Substitutions in an antibody Fv designed against an insect cytidine deaminase

The binder covered a largely polar, glutamine-rich helical surface of cytidine deaminase, together with a neighbouring strand and a loop near the C-terminus. All structures and outcomes described here came from computational models, and none was checked in the laboratory.

Target sequence: MNPLLSHHFHLEKVPLESLDSVSQQSLQQAVKTRENAYNAYSKFKVGASVVTEDDLIFTGCNVENCTYTAICAERTAYVKAISEGHRKFKSVAVVAFQENNLTAPCGTCRQFMAEFGDVIVYIAKPTLEEVFVCRLNDLLPLRFHLD

Starting Fv: VH: QVQLTESGPGLVAPSQSLSITCTVSGFPLKKYFVHWVRQPPGKGLEWLVVIYQNGEKYYNSALKSRLSISKDNSKSQVFLKMNSLQTDDTAMYYCARDFLLDYWGQGTTLTVSS VL: DIELTQSPATLSVTPGDSVSLSCRASQSVYIFLHWYQQKSHESPRLLIKYAKTLESGIPSRFSGSGSGTDFTLSINSVETEDFGMYFCQQNFDNSSTFGGGTKLEIK

Computed backbone of the complex, before any changes:
């Protein structure tokens, strides 16, 4: 069997209350910031929060425009943190609602976040009934990488 | 054994300032949120302020101009100050821990009276 | 600010009755609604977190339901130790608020 085709993805489901306090706060802030999303064209609201190694939280929501040069919630959160001088991160939370799908980071956001190292990724619907947990590195196998 | 203990002056005259201290043990203060909550005699709970693990602070909007909060992680202490006290500030003052207020102190009574 | 309205203000019951206490938020707080019990001369204690999850050590006769704006605390077969005050609290905002409370008293 081709080793690349046999790669196993690790996605755990955990209760919100089992996470540490900063991670519970990070998910709460992702839910809250999602309400500010500007997505007049897709109507698809996404909230995200990133936690620095110093337990600071930076939030972002997706912002669309009529020429489709939108910015995703995760990148918004990351560039806010980076603009404040942070380079090391522990986790990112992504909150959005789809009836039949889990809303993981898009491929562009996965590659963008991977530039700054591996993180824990929390994925949930706004109800937070189920919180899915994985590592960023597991979402981007054989990623593009330059030395 | 997580513990929070409030200490304060007990009796204060109107227009004076309140200073009360929450001393914590059984957990590292630098990793947790701490809230102040008060309860006037025979009445409900009123949330006052939180200080986050990273030092960020959020206040009850009606009282924000009179409140300040600070902490000393090395002494495991959180400090509440309230200015311009009035008789309706008479209450039991509690500190409580974390995002979900999972541990509460026993409270300290403040009476504002001439 | 997010207001929480609790009803009824007082509930007089006999031990063994089952009861429901209401908490209504002025805007959606999603699941960020928690319930506290305060017995006479005691500090409040966390009962229910995230609308419906029992805190460790809380008897199973307590349950929570709801999301968004309408929340209910239910006590199945009230025991004498359950009398006291019950408060809901939201922490969806960074500034939290409590409801006005419901007093559960013996009839």
């Amino acid at each position: 069997m081709n080793p690349l085709l046999s790669h196993h993805f690790h996605l755990e489901k955990v209760p919100l209350e089992s996470l540490d306090s900063v991670s519970q706060q990070s998910l709460q802030q992702a839910v809250k910031t999602r309400e500010n999303a500007y997505n007049a064209y897709s109507k698809f609201k996404v909230g995200a929060s990133v936690v620095t190694e110093d337990d600071l939280i930076f939030t972002g929501c997706n912002v669309e425009n009529c020429t489709y040069t939108a910015i995703c919630a995760e990148r918004t959160a990351y560039v806010k943190a980076i603009s404040e001088g942070h380079r090391k991160f522990k986790s990112v939370a992504v909150v959005a609602f789809q009836e039949n799908n889990l809303t993981a980071p898009c491929g562009t956001c996965r590659q963008f976040m991977a530039e700054f190292g591996d993180v824990i990724v929390y994925i949930a619907k706004p109800t937070l009934e189920e919180v899915f947990v994985c590592r960023l590195n597991d979402l981007l196998p054989l990623r593009f990488h330059l030395d | 054994q997580v513990q929070l203990t409030e200490s304060g002056p007990g009796l204060v005259a109107p227009s004076q300032s309140l200073s009360i201290t929450c001393t914590v043990s059984g957990f590292p203060l630098k990793k947790y949120f701490v809230h102040w909550v008060r309860q006037p005699p025979g009445k409900g709970l009123e949330w006052l302020v939180v200080i986050y693990q990273n030092g960020e602070k959020y206040y009850n909007s009606a009282l924000k101009s009179r409140l300040s909060i600070s902490k000393d992680n090395s002494k495991s202490q959180v400090f509440l100050k309230m200015n311009s006290l009035q008789t309706d500030d008479t209450a039991m003052y509690y500190c409580a821990r974390d995002f979900l207020l999972d541990y509460w102190g026993q409270g300290t009574t403040l009476t504002v009276s001439s | 600010d997010i207001e929480l309205t609790q009803s009824p203000a007082t509930l007089s019951v006999t031990p063994g009755d089952s009861v429901s206490l209401s908490c209504r938020a002025s805007q959606s707080v999603y699941i960020f609604l928690h319930w506290y019990q305060q017995k006479s001369h005691e500090s409040p204690r966390l009962l229910i977190k995230y609308a419906k999850t029992l805190e460790s050590g809380i008897p199973s006769r307590f349950s929570g339901s709801g999301s968004g704006t309408d929340f209910t605390l239910s006590i199945n077969s009230v025991e004498t130790e359950d009398f006291g005050m019950y408060f809901c609290q939201q922490n969806f905002d960074n500034s939290s608020t409590f409801g006005g409370g419901t007093k559960l008293e013996i009839k």

Numbering runs sequentially along each chain rather than following an antibody scheme. Binder residues are marked heavy or light, and all others belong to the target. Initially, the heavy chain reached from Ser21 and Gln25 across to Asp55 and Leu56, while the light chain covered Glu17, the helix from Gln24 to Glu35, and the loop around Leu128. Each variant was compared with its parent, the best design up to that point.

The first variant had valine in place of light Thr53, a CDR-L2 residue resting against Glu17. It was far inferior by the score. No reliable binding pose emerged, and the contacts did not explain why exchanging a hydroxyl for a methyl mattered so much.

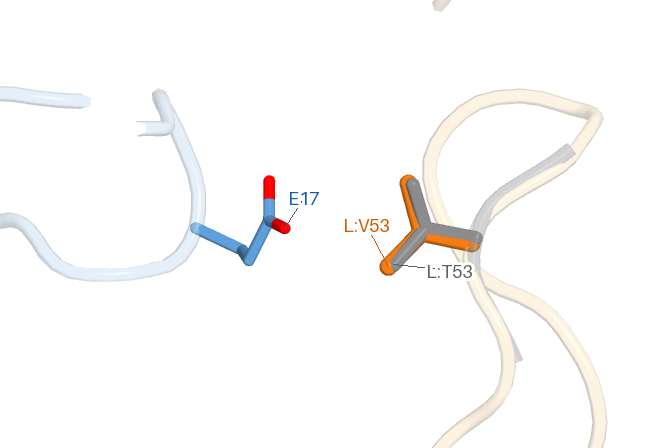
Valine in place of light Thr53 near Glu17, with the old side chain gray, the new one orange and target residues blue. Only one of the repeated predictions is pictured each time, with dashes for its possible hydrogen bonds; some don't hold up in repeat predictions, and the text doesn't count them.

The next variant combined leucine in place of heavy Phe33, leucine in place of light Phe32, and glycine in place of light Lys52. The phenylalanines had lain against Gln25 (heavy) and Gln28 and Leu128 (light), while the lysine only grazed Glu129. The combination was predicted to be severely damaging, and the complex could not be modelled with confidence. Losing two flat rings may have weakened the packing, but no single substitution could be blamed.

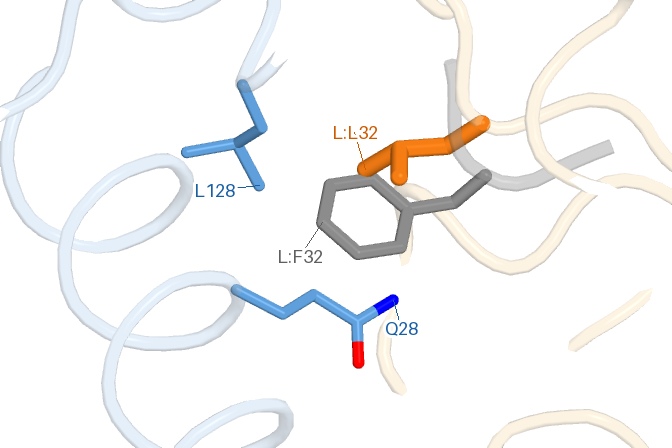
Leucine in place of light Phe32, shown with Gln28 and Leu128.

Serine in place of heavy Phe33 then changed only the CDR-H1 residue covering Gln25. This variant was predicted to bind worse. Serine made no consistent target contact, and hydrogen bonds disappeared between heavy Gln53 and the Asp55 backbone and between the light Asn91 backbone and Gln28. The ring probably helped seat both chains.

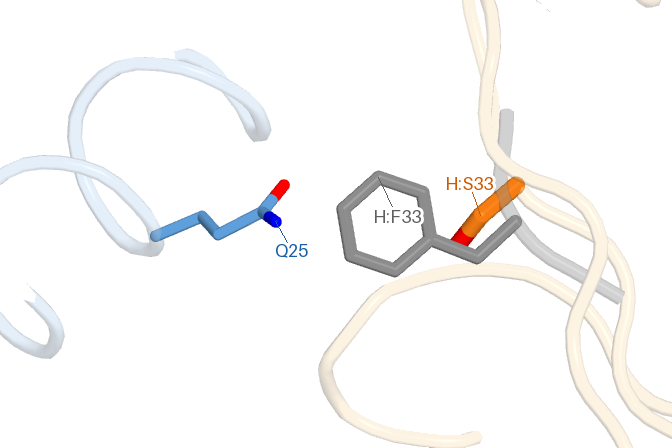
Serine in place of heavy Phe33, shown with Gln25.

In CDR-L1, light Tyr30 touched Val31 and Pro126 and hydrogen-bonded to Glu35. Phenylalanine in place of this tyrosine was predicted to be very harmful. There was no trustworthy pose to inspect, but since only the hydroxyl had been removed, the bond to Glu35 was probably important.

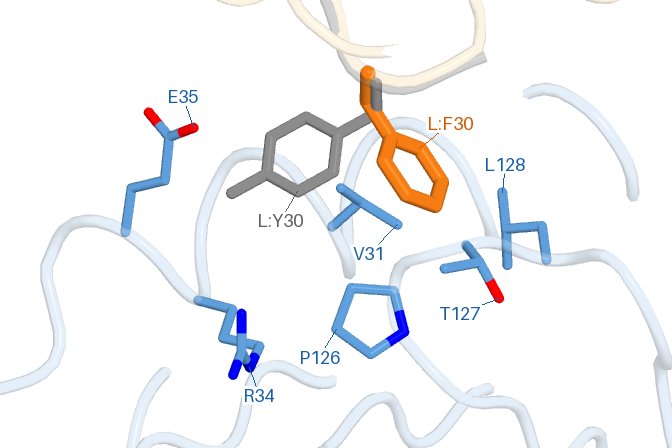
Phenylalanine in place of light Tyr30, overlaid on the parent's pose among Val31, Arg34, Glu35, Pro126 and Leu128.

Leucine in place of light Tyr30 altered the same contact with Val31, Pro126 and Glu35. By the score it was much inferior to the parent, and its placement was uncertain. Like phenylalanine, leucine cannot donate a side-chain hydrogen bond, suggesting that hydrophobic bulk alone was insufficient here.

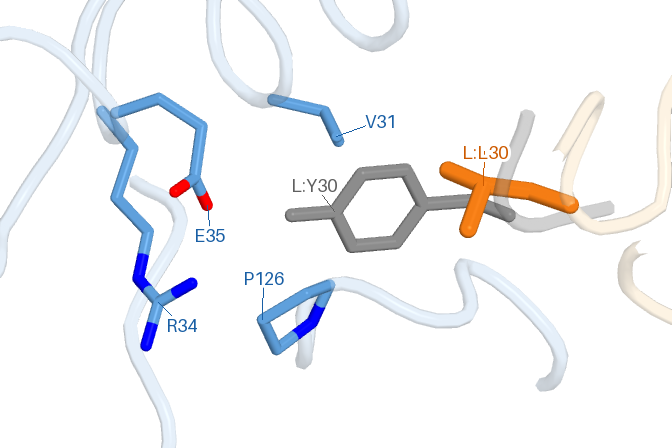
Leucine in place of light Tyr30, shown with Val31, Arg34, Glu35 and Pro126.

Another variant put tyrosine in place of heavy Phe33, the ring against Gln25. Predicted binding was far worse. Yet tyrosine kept that contact and added a hydrogen bond to Gln25, and light Ile31 picked up Thr127. The contacts did not account for the loss, although a hydroxyl at a snug site can cost more in crowding or lost hydration than its bond repays.

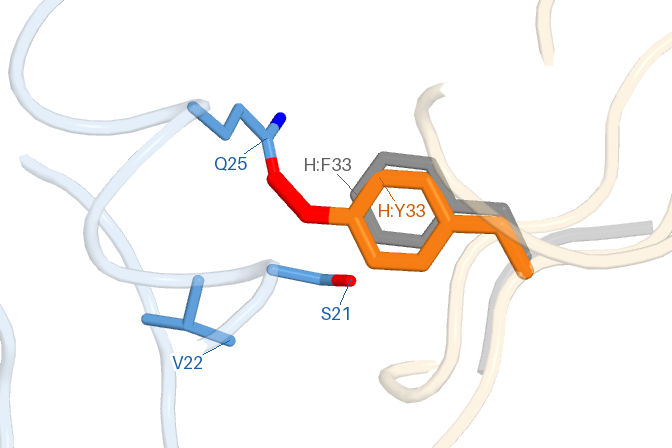
Tyrosine in place of heavy Phe33, shown with Ser21, Val22 and Gln25.

Heavy Leu100 in CDR-H3 only brushed Gln24. Valine in place of it was predicted to be strongly damaging and had no lasting target contact. So faint a contact hardly explained the result; leucine may have supported the loop carrying heavy Asp98 and Phe99.

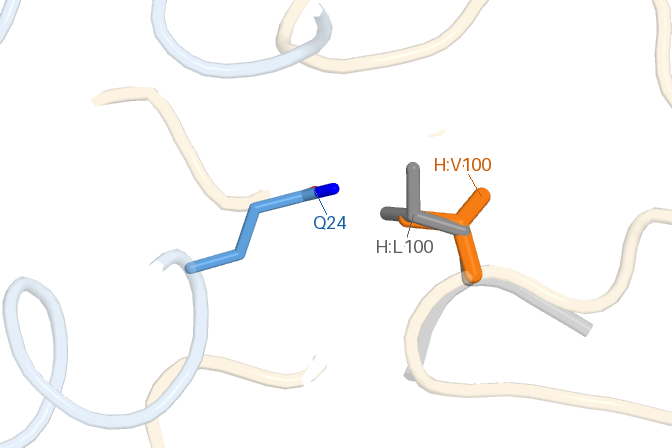
Valine in place of heavy Leu100, shown with Gln24.

Aspartate was then tried in place of heavy Tyr58, a CDR-H2 residue with no persistent target contact. The substitution was predicted to be advantageous, and this variant became the parent. Aspartate also stayed clear of the target, but nearby contacts shifted. Heavy Asn54 gave up Leu56 and took over from heavy Gln53 in bonding to the Asp55 backbone, heavy Glu56 met Leu56, and heavy Phe33 reached Ser21. The benefit seemed indirect, perhaps from a resettled loop.

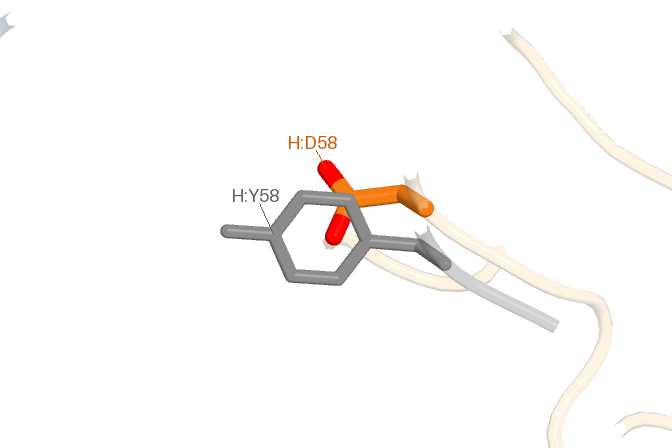
Aspartate in place of heavy Tyr58, with no target residue near enough to draw.

Next came threonine in place of heavy Gln53, which by then lay against Val22. This variant was superior by the score and was carried forward. Threonine hydrogen-bonded to Asp55, heavy Phe33 gained Val22, and heavy Asn54 regained Leu56. A shorter polar side chain apparently suited Asp55 while leaving room for the neighbouring ring.

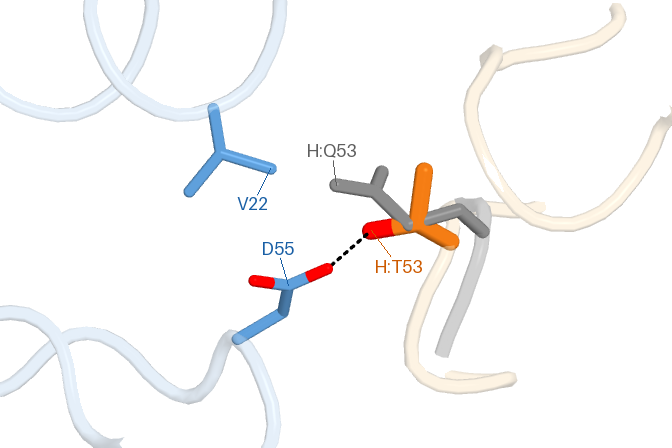
Threonine in place of heavy Gln53, shown with Val22 and Asp55.

In CDR-L3, the backbone of light Asn91 hydrogen-bonded to Gln28. Isoleucine in place of this asparagine was predicted to be highly harmful. The backbone bond survived, so the target contacts offered no explanation. A branched hydrophobic side chain may have fitted poorly within the Fv itself.

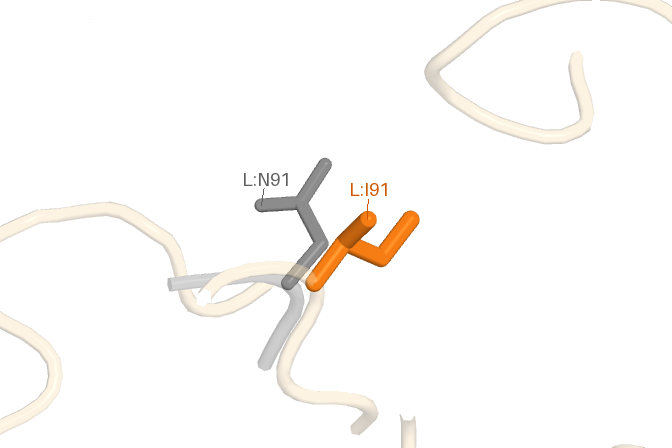
Isoleucine in place of light Asn91, with no target residue within drawing range.

A further variant had serine in place of heavy Asn54, arginine in place of light Ile31, and valine in place of light Thr53. The asparagine had touched Asp55 and Leu56 and bonded to the Asp55 backbone, the isoleucine had leaned on Leu128, and the threonine now scarcely reached Glu17. Together they were predicted to bind better, and all three entered the parent.

Serine kept both neighbours without the hydrogen bond, and valine rested on Glu17. Arginine retained Leu128, hydrogen-bonded to its backbone and formed a salt bridge with Glu129. Its long stem and charged tip plausibly suited that mixed patch, but its contribution was not isolated. The same valine had fared badly alone in the starting design, so its effect may depend on context, or the other substitutions may have outweighed it.

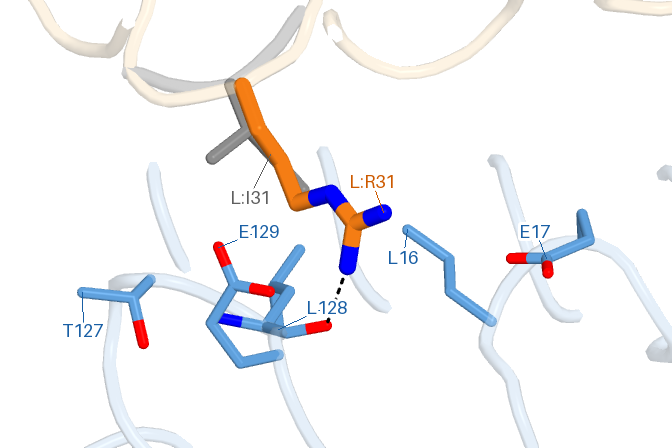
Arginine in place of light Ile31, shown with Leu16, Glu17, Thr127, Leu128 and Glu129.

Threonine in place of heavy Ser54 added a methyl group beside Asp55 and Leu56. The variant proved far inferior by the score. Both contacts remained, but heavy Thr53 lost its hydrogen bond to Asp55. Since the larger asparagine had been compatible with that bond, branching near the backbone was a likelier cause than size.

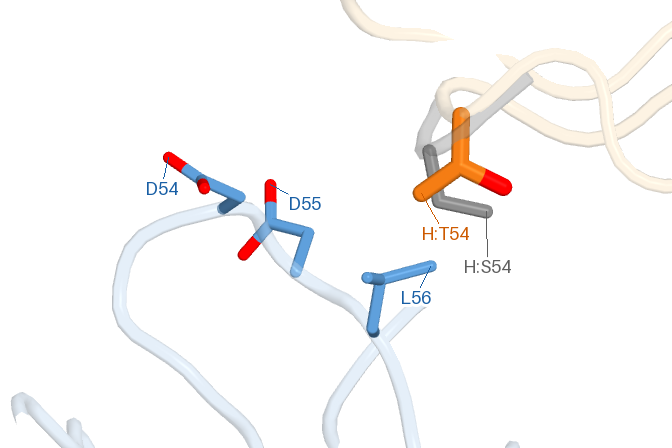
Threonine in place of heavy Ser54, shown with Asp54, Asp55 and Leu56.

On the light chain, one variant carried lysine in place of Arg31, phenylalanine in place of Asn91, and tyrosine in place of Phe92. The arginine had held Leu128 and Glu129, the other two had bonded to Gln28 through their backbones, and light Phe92 had also covered Val31, Lys32 and Glu35. This set was predicted to be very damaging and gave no dependable pose. Lysine's more limited hydrogen bonding or crowding in CDR-L3 could have contributed, but the effects could not be separated.

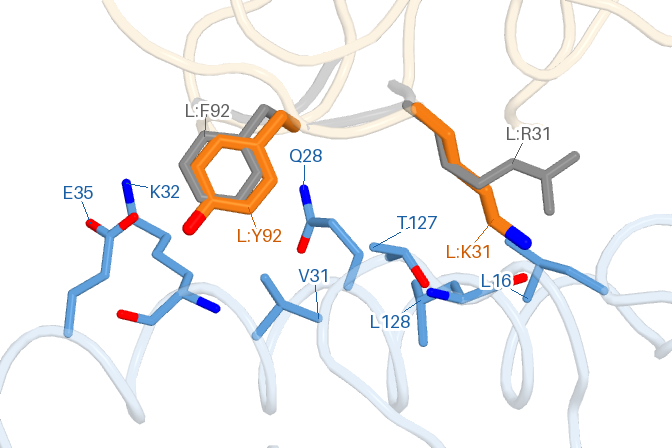
Lysine in place of light Arg31 and tyrosine in place of light Phe92, overlaid on the parent's pose near Gln28, Val31, Lys32, Glu35 and Leu128.

Asparagine in place of heavy Thr53 changed the residue that touched and hydrogen-bonded to Asp55. It was predicted to be tolerated, with essentially no change, and the parent was retained. Asparagine reproduced both interactions, suggesting that either compact polar side chain could serve.

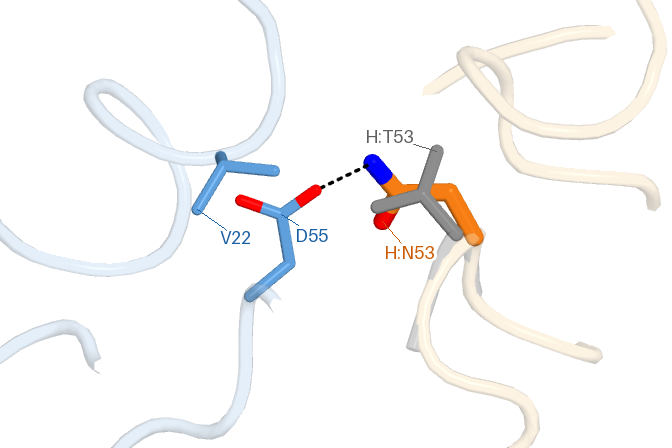
Asparagine in place of heavy Thr53, shown with Val22 and Asp55.

The best design overall therefore carried heavy Thr53, Ser54 and Asp58 with light Arg31 and Val53. It was far superior to the start by the score, and its interface was modelled confidently.

Final Fv: VH: QVQLTESGPGLVAPSQSLSITCTVSGFPLKKYFVHWVRQPPGKGLEWLVVIYTSGEKDYNSALKSRLSISKDNSKSQVFLKMNSLQTDDTAMYYCARDFLLDYWGQGTTLTVSS VL: DIELTQSPATLSVTPGDSVSLSCRASQSVYRFLHWYQQKSHESPRLLIKYAKVLESGIPSRFSGSGSGTDFTLSINSVETEDFGMYFCQQNFDNSSTFGGGTKLEIK

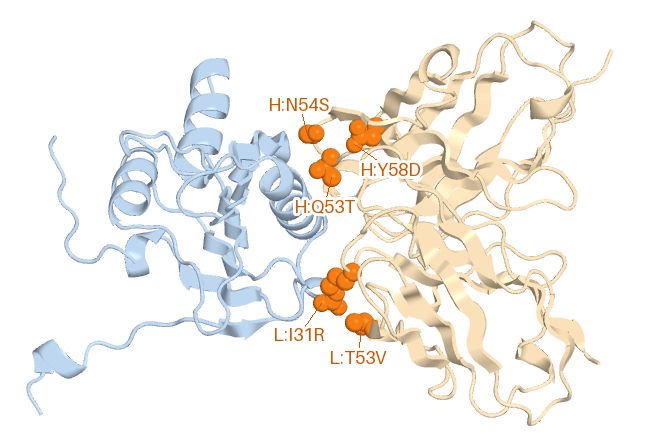
The final complex, with the target pale blue, the binder pale orange and side chains differing from the start as orange spheres.

For this target, the predictions favored aromatic rings across the glutamine-rich helix: phenylalanine at heavy 33 over Ser21, Val22 and Gln25, and tyrosine at light 30 with its hydroxyl on Glu35. Heavy Tyr52 and Phe99 and light Phe32, Tyr50 and Phe92 completed that cover, though none was varied alone. Around it, the best model had a short polar side chain at heavy 53 for Asp55, serine at heavy 54, aspartate at heavy 58, and light Arg31 and Lys52 paired with Glu129. Heavy Asp98 bonded to Ser21, and light Asp93 paired with Lys32.

The predictions argued against removing the hydroxyl from light Tyr30, shrinking or hydroxylating heavy Phe33, and putting threonine at heavy 54, valine at heavy 100 or isoleucine at light 91. Light Val53 was supported only in combination with other substitutions.